The target is Aladin from flowering plants (Mesangiospermae), possibly a single domain of it: MRMNKLAHCHGALMEDLASASFENPSFTIWDVAQGEGTPIRRGLGGISLLKWSPSGDYFFAAKFDGTFYLWETNTWTSEPWSSANGFVTGAAWDPDGSKILIAFSGSSTLGSIHFSTKPPSLDAHLIPVDLPEIQSITGSVGVERIAWDASGERLAVSYKDGEEPYKGLIAIYDVRRTPLISASLIGFIRGPGDNPKPLSFSFHNRFKQGPLLSVCWSTGFCSTYPLIFRSHVLP

The starting binder is a 116-residue nanobody: QVQLQESGGGLVQAGGSLRLSCVASGRTDNIYSTVWFRQAPGKERKFVAAISGGELYYAESVKGRFTISRDNAKNTVHLQMNSLKPEDTAVYYCHSQKKNVFDEYWGKGTQVTVSS

The two are predicted to dock like this:
């Protein structure tokens, strides 16, 4: 697992940064313009994942021990969160920054956390997002990585193992965000070469034509996929 | 841990009503959200309604016909289903989570059959 060293958001380009290491239970918020850091410390254990919300209203920090925190950034307060189903393997904010999807090492169900009001409120609601095709179609027992595009309409999901012909694919979901996050399977992406597995993937956050997914495959190919399957709702 | 048990399913004619209950037992302190899902034969589970803290959520297909409510004294969440349609036929499952904890507690389901 790779530790994030820095994350920053200020409006669209925030001047504040966060840094951490997996050996230190604290992270530091940097004022880049002034070169000053403010350490924030919570509990024991190393940081495994850091994510700024797109709005900058929230900061997500997960630890290897299965605890995680959703900080509001007005006063930098949070409540502890935990998982009985393993540690956080992936997290993705919706475009508004009011909702976050979280994947756990021991589950094929995602957690969605919704904030009903703006900071400094911490009022938040954990709702499951069921991805039944991960088990029923692929035979996989769990989600490995997720990516959610900037429009909020497409979610890419990789999963552990699975059965042929679904081994090593990326599942593509259409996402609806109201009233709650739900996802409907669109299809699968297979990489080039023999027995490809997705090593990493992410959506381009500045592609104007729509969701564009980049994937690095275990076979040595990096590919891009425009995921604009959903047209206007017309008969 | 937490055990969830659904009840109140059955056979009902279109236009009728049923009231489902999801009773939690065991270590039920701090249960914060409960979600109803349903699964029609041969299809995947779909969201129906949720209650989390004081907030209520409904799938568009059931809005105005179904009402979710909580009885904290009995550790029970109810789903009142009015104006039932044949497409509401499914096994209904409840799912609960404690506040600030991702842990999956599922009931075993209760069958609802709506005849035309």
């Amino acid at each position: 697992m790779r530790m994030n060293k820095l994350a920053h958001c200020h409006g669209a380009l925030m001047e504040d940064l966060a840094s951490a290491s997996f050996e230190n239970p604290s992270f530091t918020i940097w004022d880049v313009a002034q070169g000053e850091g403010t350490p924030i410390r919570r509990g024991l254990g190393g940081i495994s994942l850091l994510k700024w919300s797109p709005s900058g209203d929230y900061f997500f920090a997960a630890k290897f021990d299965g605890t995680f925190y959703l900080w509001e950034t007005n006063t930098w307060t949070s409540e502890p969160w935990s998982s009985a189903n393993g540690f956080v393997t992936g997290a993705a904010w919706d475009p508004d920054g009011s909702k976050i999807l979280i994947a756990f090492s021991g589950s094929s169900t995602l957690g969605s956390i919704h904030f009903s009001t703006k900071p400094p409120s911490l009022d938040a609601h954990l709702i499951p997002v069921d991805l039944p095709e991960i088990q029923s179609i692929t035979g996989s027992v769990g989600v490995e990585r997720i990516a959610w595009d900037a429009s909020g309409e497409r979610l890419a999901v990789s999963y552990k193992d699975g059965e042929e012909p679904y081994k090593g694919l990326i599942a593509i979901y259409d996402v609806r965000r109201t009233p709650l996050i739900s996802a409907s399977l669109i299809g699968f992406i297979r990489g080039p070469g023999d027995n490809p597995k997705p090593l990493s993937f992410s959506f381009h956050n500045r592609f104007k034509q729509g969701p564009l997914l980049s994937v690095c495959w275990s076979t040595g190919f990096c590919s891009t996929y425009p995921l604009i399957f959903r047209s206007h709702v017309l008969p | 841990q937490v055990q969830l048990q659904e009840s109140g399913g059955g056979l009902v004619q279109a236009g009728g009503s049923l009231r489902l209950s999801c009773v939690a037992s065991g270590r039920t302190d701090n249960i914060y959200s409960t979600v109803w899902f349903r699964q029609a034969p041969g299809k995947e589970r779909k969201f129906v309604a949720a209650i989390s803290g004081g907030e209520l959520y409904y799938a568009e297909s059931v809005k105005g016909r179904f009402t979710i409510s909580r009885d904290n004294a009995k550790n029970t969440v109810h789903l009142q289903m009015n104006s039932l349609k044949p497409e509401d036929t499914a096994v209904y499952y409840c799912h609960s989570q404690k506040k600030n904890v991702f842990d999956e507690y599922w009931g075993k389901g209760t069958q609802v059959t709506v005849s035309s």

The site includes two target strands, W81 to S83 and H125 to P128, and nearby loops. The binder's CDR3 pairs with the backbone around the first, CDR1 and CDR2 meet the second, and the framework reaches target P128, D130, P132 and L180. Numbering is sequential along each chain, not by an antibody scheme.

All structures and outcomes here come from computation, not experiment. Each mutant is built on and compared with the incumbent, the best design so far.

## Mutant 1

Q: Identify the impact of S33→G/Y57→R on predicted binding strength.

A: Predicted strength falls sharply, and the start remains the incumbent. Binder S33 hydrogen-bonds to the backbone of target L126, and binder Y57 rests against target L180. The mutant cannot be placed reliably, perhaps because glycine lacks the hydroxyl, or because arginine suits a leucine neighbour poorly.

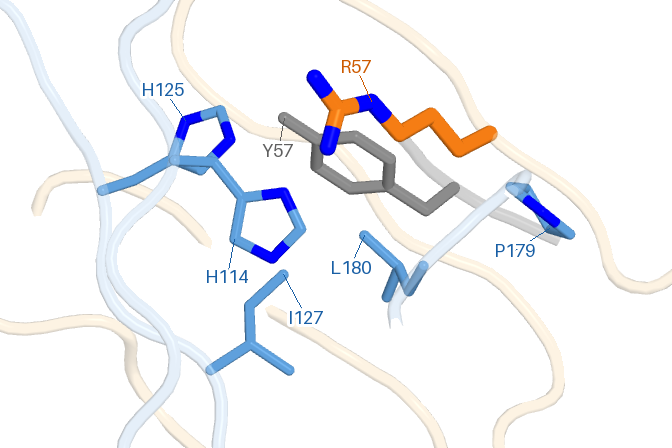
Y57→R near target H125, I127, P179 and L180, with the old side chain gray, the new one orange and target residues blue. In every panel, a dashed line is a polar contact in that particular model; the text counts only contacts that most of the models share.

## Mutant 2

Q: Sort S52→I/D103→V into one of three bins: predicted stronger, weaker or unchanged.

A: Essentially unchanged in the model, so neither substitution is kept. Binder I52 trades serine's hydrogen bonds with target H125 for added nonpolar contact with I127 and L180, while binder V103 still touches target A84. Elsewhere, binder K99 gains a salt bridge to target D123, but binder S33 and N100 each lose a hydrogen bond. Gains and losses may cancel.

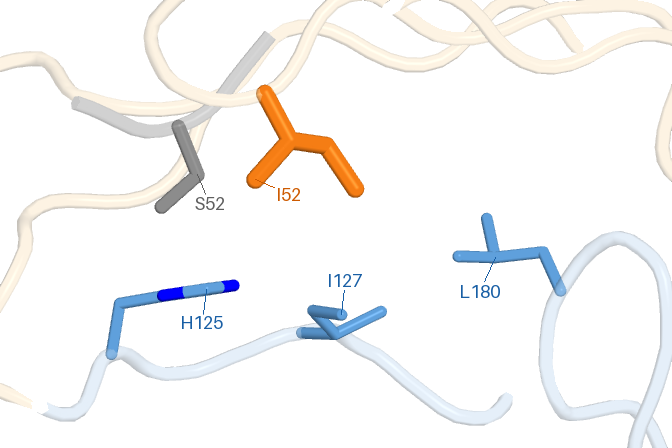
S52→I beside target H125, I127 and L180.

## Mutant 3

Q: Indicate whether K99→R/V101→P raises, lowers or preserves modelled binding.

A: It lowers modelled binding greatly, and the incumbent stays. Both original CDR3 residues only graze the target, yet the mutant has no dependable binding geometry. Binder position 101 lies between residues that pair with the target backbone, so proline may distort that stretch, though arginine's part is unresolved.

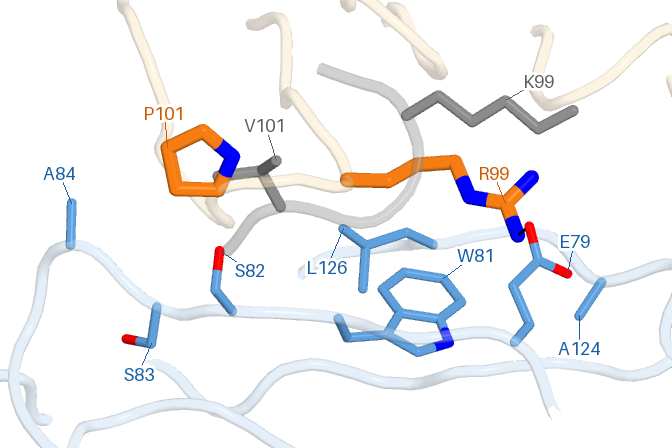
K99→R/V101→P with target E79, W81, S82 and L126.

## Mutant 4

Q: If N100→S/E104→D were made, would it be expected to lose grip on the target?

A: Yes, its predicted grip loosens severely, and it is dropped. Binder N100 hydrogen-bonds to target E79, P80 and S82 and lies against W81, while binder E104 hydrogen-bonds to target S107. Shorter side chains may fall short of their partners, but there is no trustworthy mutant complex to check.

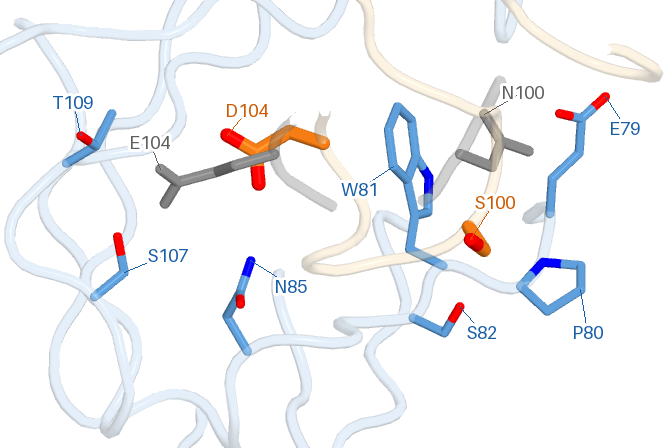
N100→S/E104→D, overlaid on the incumbent's pose, with target E79, W81, S107 and T109.

## Mutant 5

Q: What impact does Y57→F/F102→P have on computed binding strength?

A: Computed strength drops steeply, leaving the incumbent in place. Binder F102 nestles among target F104, L110, L126 and their neighbours, and its backbone pairs with target S82 and A84. Proline has neither the aromatic ring nor a backbone NH. That seems more disruptive than removing a hydroxyl beside target L180, although the mutant's placement is uncertain.

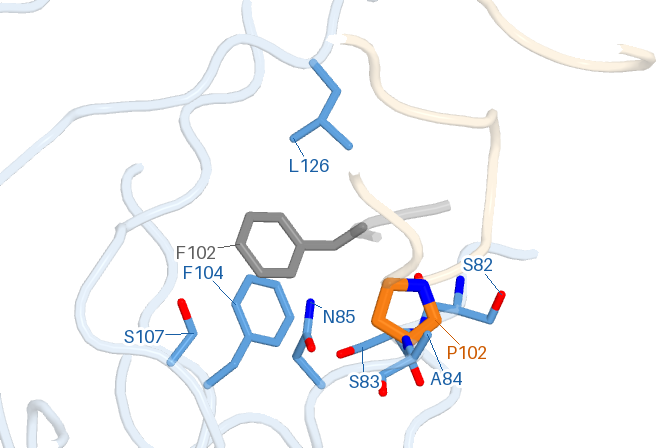
F102→P, overlaid on the incumbent's pose, among target S82, A84, F104 and L126.

## Mutant 6

Q: Is S33→P/N100→S predicted to be a stronger binder, a weaker one or no different?

A: A far weaker binder is predicted, with no reliable pose, and it is discarded. Proline removes the hydroxyl that can bond to target L126, and serine may not reach target E79. Both mutants carrying N100→S fare badly, which casts suspicion on it without isolating it.

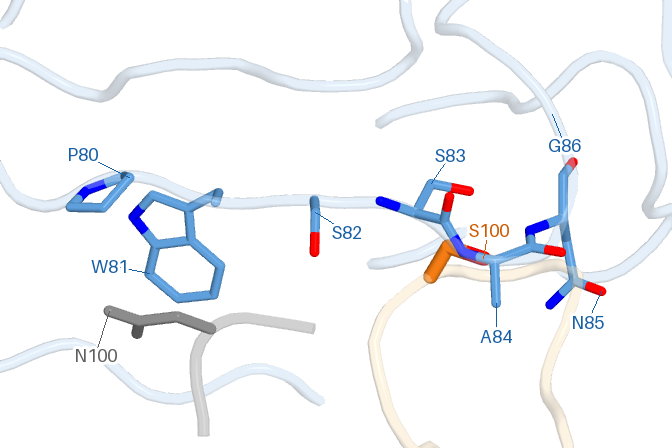
N100→S, overlaid on the incumbent's pose, near target P80, W81 and S82.

## Mutant 7

Q: Does Y32→E/S33→W raise, lower or preserve predicted binding?

A: It lowers predicted binding drastically, so the incumbent holds. CDR1 loses the ring that leans on target H125 and the small side chain beside the backbone of target L126. Tryptophan may be too bulky there, but the model finds no convincing arrangement to inspect.

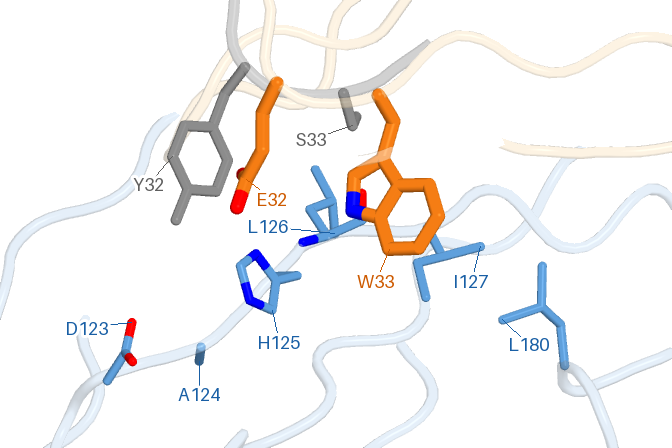
Y32→E/S33→W beside target H125, L126 and I127.

## Mutant 8

Q: Would Y32→S/F102→I loosen the binder's modelled grip?

A: Yes, the modelled grip becomes much looser, and neither substitution is kept. The new contacts cannot be assigned with confidence. Serine probably cannot cover target H125 as tyrosine does, and branched isoleucine may fill the space by target F104 and L126 less well than a flat ring.

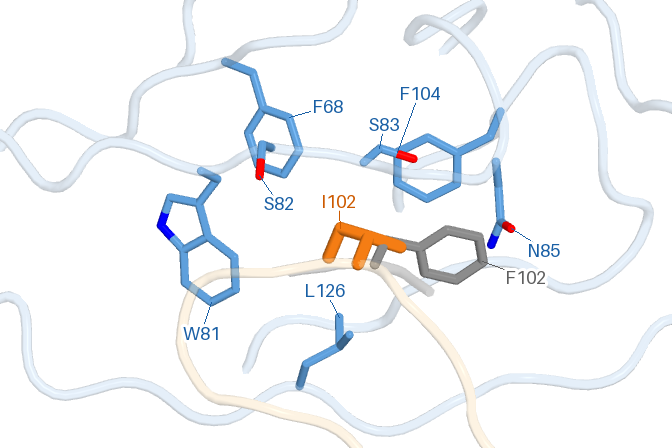
F102→I among target W81, S83, F104 and L126.

## Mutant 9

Q: Identify how E55→P/H95→L affects expected binding strength.

A: Expected strength decreases, and the start is still the incumbent. Binder P55 in CDR2 retains contact with target H125, as binder L95 in CDR3 does with target P128. Framework F37 shifts from target P128 to D130. These small differences do not explain the decline.

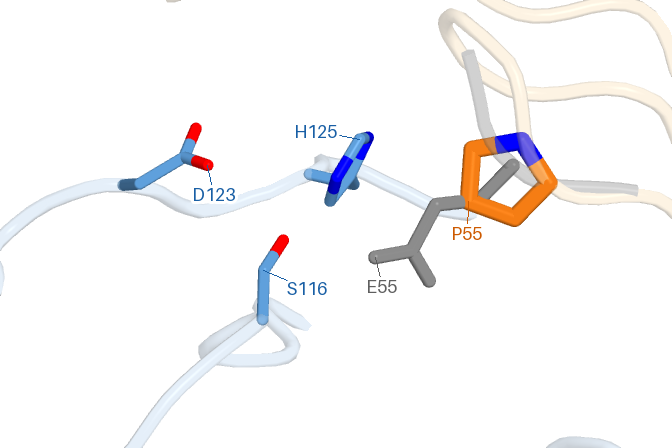
E55→P near target S116, D123 and H125.

## Mutant 10

Q: Which bin fits Q97→N/E104→D: predicted stronger, weaker or unchanged?

A: Predicted stronger, and it becomes the incumbent. Binder N97 stays against target L126. Binder D104 exchanges glutamate's hydrogen bond to target S107 for one to T109, and its backbone now bonds to target N85. Framework W106 also meets target D130.

Shorter side chains may let CDR3 settle more snugly, though neither earns sole credit. E104→D also appears in mutant 4, so that loss more likely reflects N100→S or the combination.

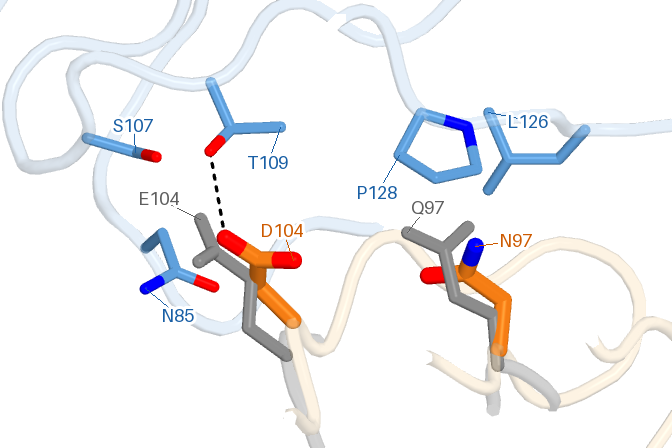
Q97→N/E104→D with target N85, S107, T109 and L126.

## Mutant 11

Q: Indicate whether S33→T/N100→K raises, lowers or preserves computed binding.

A: It raises computed binding, and both substitutions join the incumbent. Binder T33 keeps the hydrogen bond to the backbone of target L126 and, with an extra methyl group, also touches I127. Binder K100 replaces a hydrogen bond to target E79 with a salt bridge, retaining contact with target W81 and S82.

Binder N97 gains a bond to the backbone of target L126, while binder V35 and D103 ease away from target I127 and A84, respectively. Each substitution plausibly helps by building on an existing interaction.

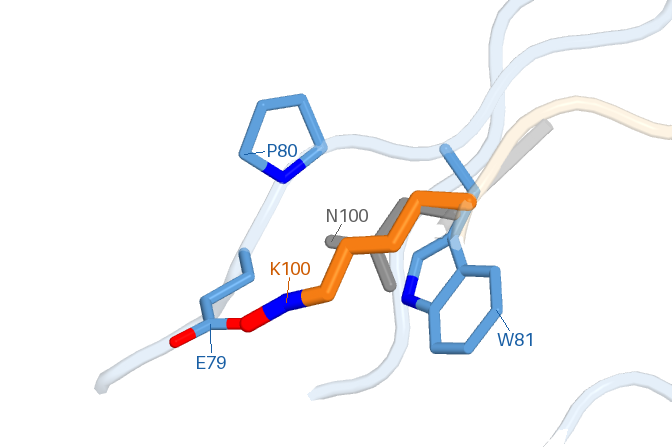
N100→K beside target E79, P80 and W81.

## Mutant 12

Q: If G53→Y/D103→G were made, would its predicted grip slacken?

A: Yes, the predicted grip loosens, and the pair is set aside. Binder Y53 in CDR2 presses on target H125, which glycine only brushes, but binder Y32 loses its contact there, suggesting competition. Binder position 103 skims target A84 and N85 before and after, so any cost from glycine may lie in a floppier CDR3.

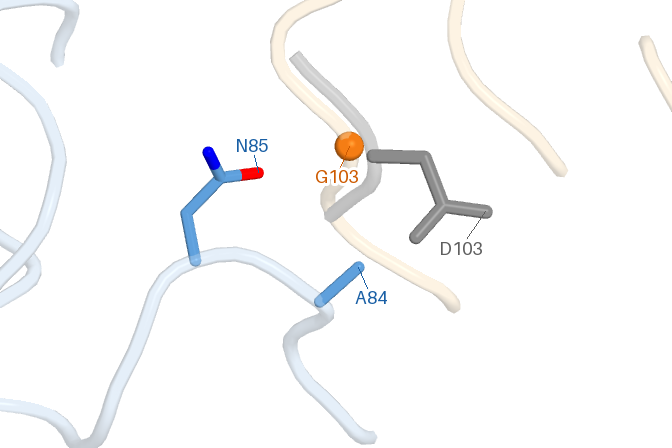
D103→G next to target A84 and N85.

## Mutant 13

Q: What is the impact of S52→D/D104→E on modelled binding strength?

A: Modelled strength decreases, and the incumbent stands. Binder D52 still hydrogen-bonds to target H125 and adds contact with I127. Binder E104 keeps the bonds to target S107 and T109 but loses the one from its backbone to N85. Binder K100 and F102 also lose packing against target E79 and L126, respectively. These losses apparently outweigh the gains, including a salt bridge from binder K99 to target D123.

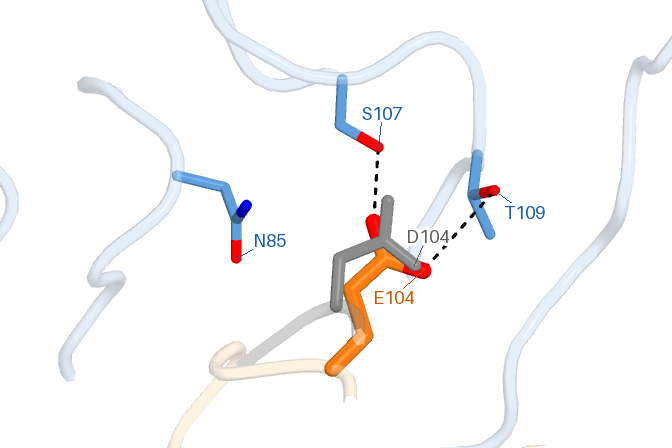
D104→E with target N85, S107 and T109.

## Mutant 14

Q: Sort K100→R/F102→W as predicted stronger, weaker or unchanged.

A: About unchanged by prediction, so it is not adopted. Binder R100 still lies against target E79 and W81 but lacks the salt bridge. Binder W102 preserves the backbone pairing and trades contact with target N85 for P128. Framework E44 also moves clear of the like-charged target E133. The site seems to tolerate a larger ring, though opposing effects could be hidden.

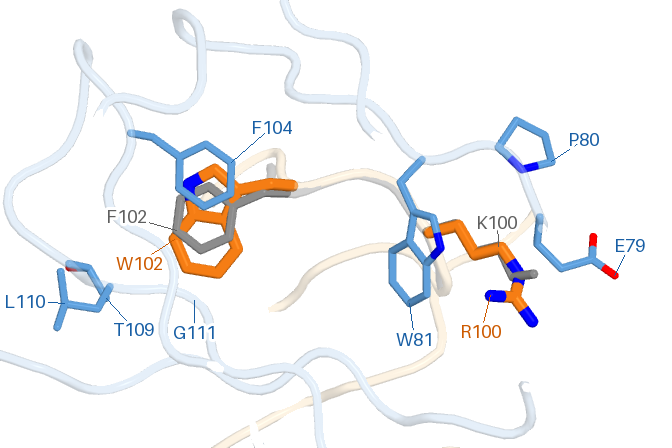
K100→R/F102→W with target E79, W81, F104 and L110.

## What the target wants

The best design is mutant 11, which carries S33→T/Q97→N/N100→K/E104→D. It is predicted to bind far better than the start, with a confidently modelled interface.

Its sequence is: QVQLQESGGGLVQAGGSLRLSCVASGRTDNIYTTVWFRQAPGKERKFVAAISGGELYYAESVKGRFTISRDNAKNTVHLQMNSLKPEDTAVYYCHSNKKKVFDDYWGKGTQVTVSS

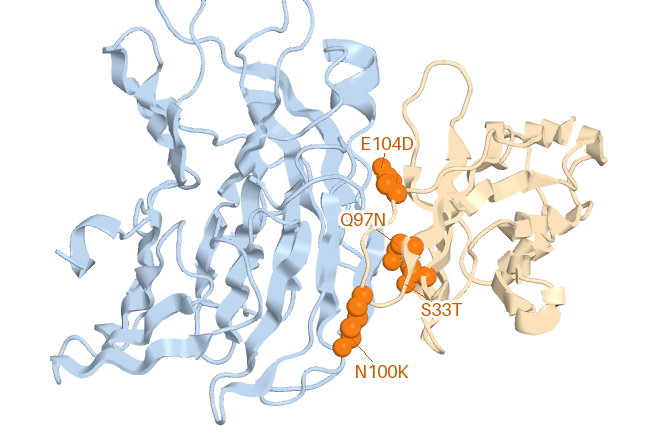
The whole final complex, with the target pale blue, the binder pale orange and side chains that differ from the start as orange spheres.

The predictions favor a CDR3 that pairs with the backbone of target S82 and A84 and places an aromatic ring at binder position 102. Around it, they favor lysine at 100 to meet target E79, asparagine at 97 beside target L126, and aspartate at 104 for target N85, S107 and T109.

In CDR1, they favor a small hydroxyl-bearing residue at 33, particularly threonine, and tyrosine at 32 against target H125. Binder position 52 appears more tolerant. Binder F47 and Y57 cover target L180, and binder R45 pairs with target D130.

The predictions disfavor designs with proline at binder 33, 55, 101 or 102, glycine at 33 or 103, serine at 100, large rings at 33 or 53, or no aromatic ring at 32 or 102. Because every substitution comes with a partner, each of these preferences remains an inference.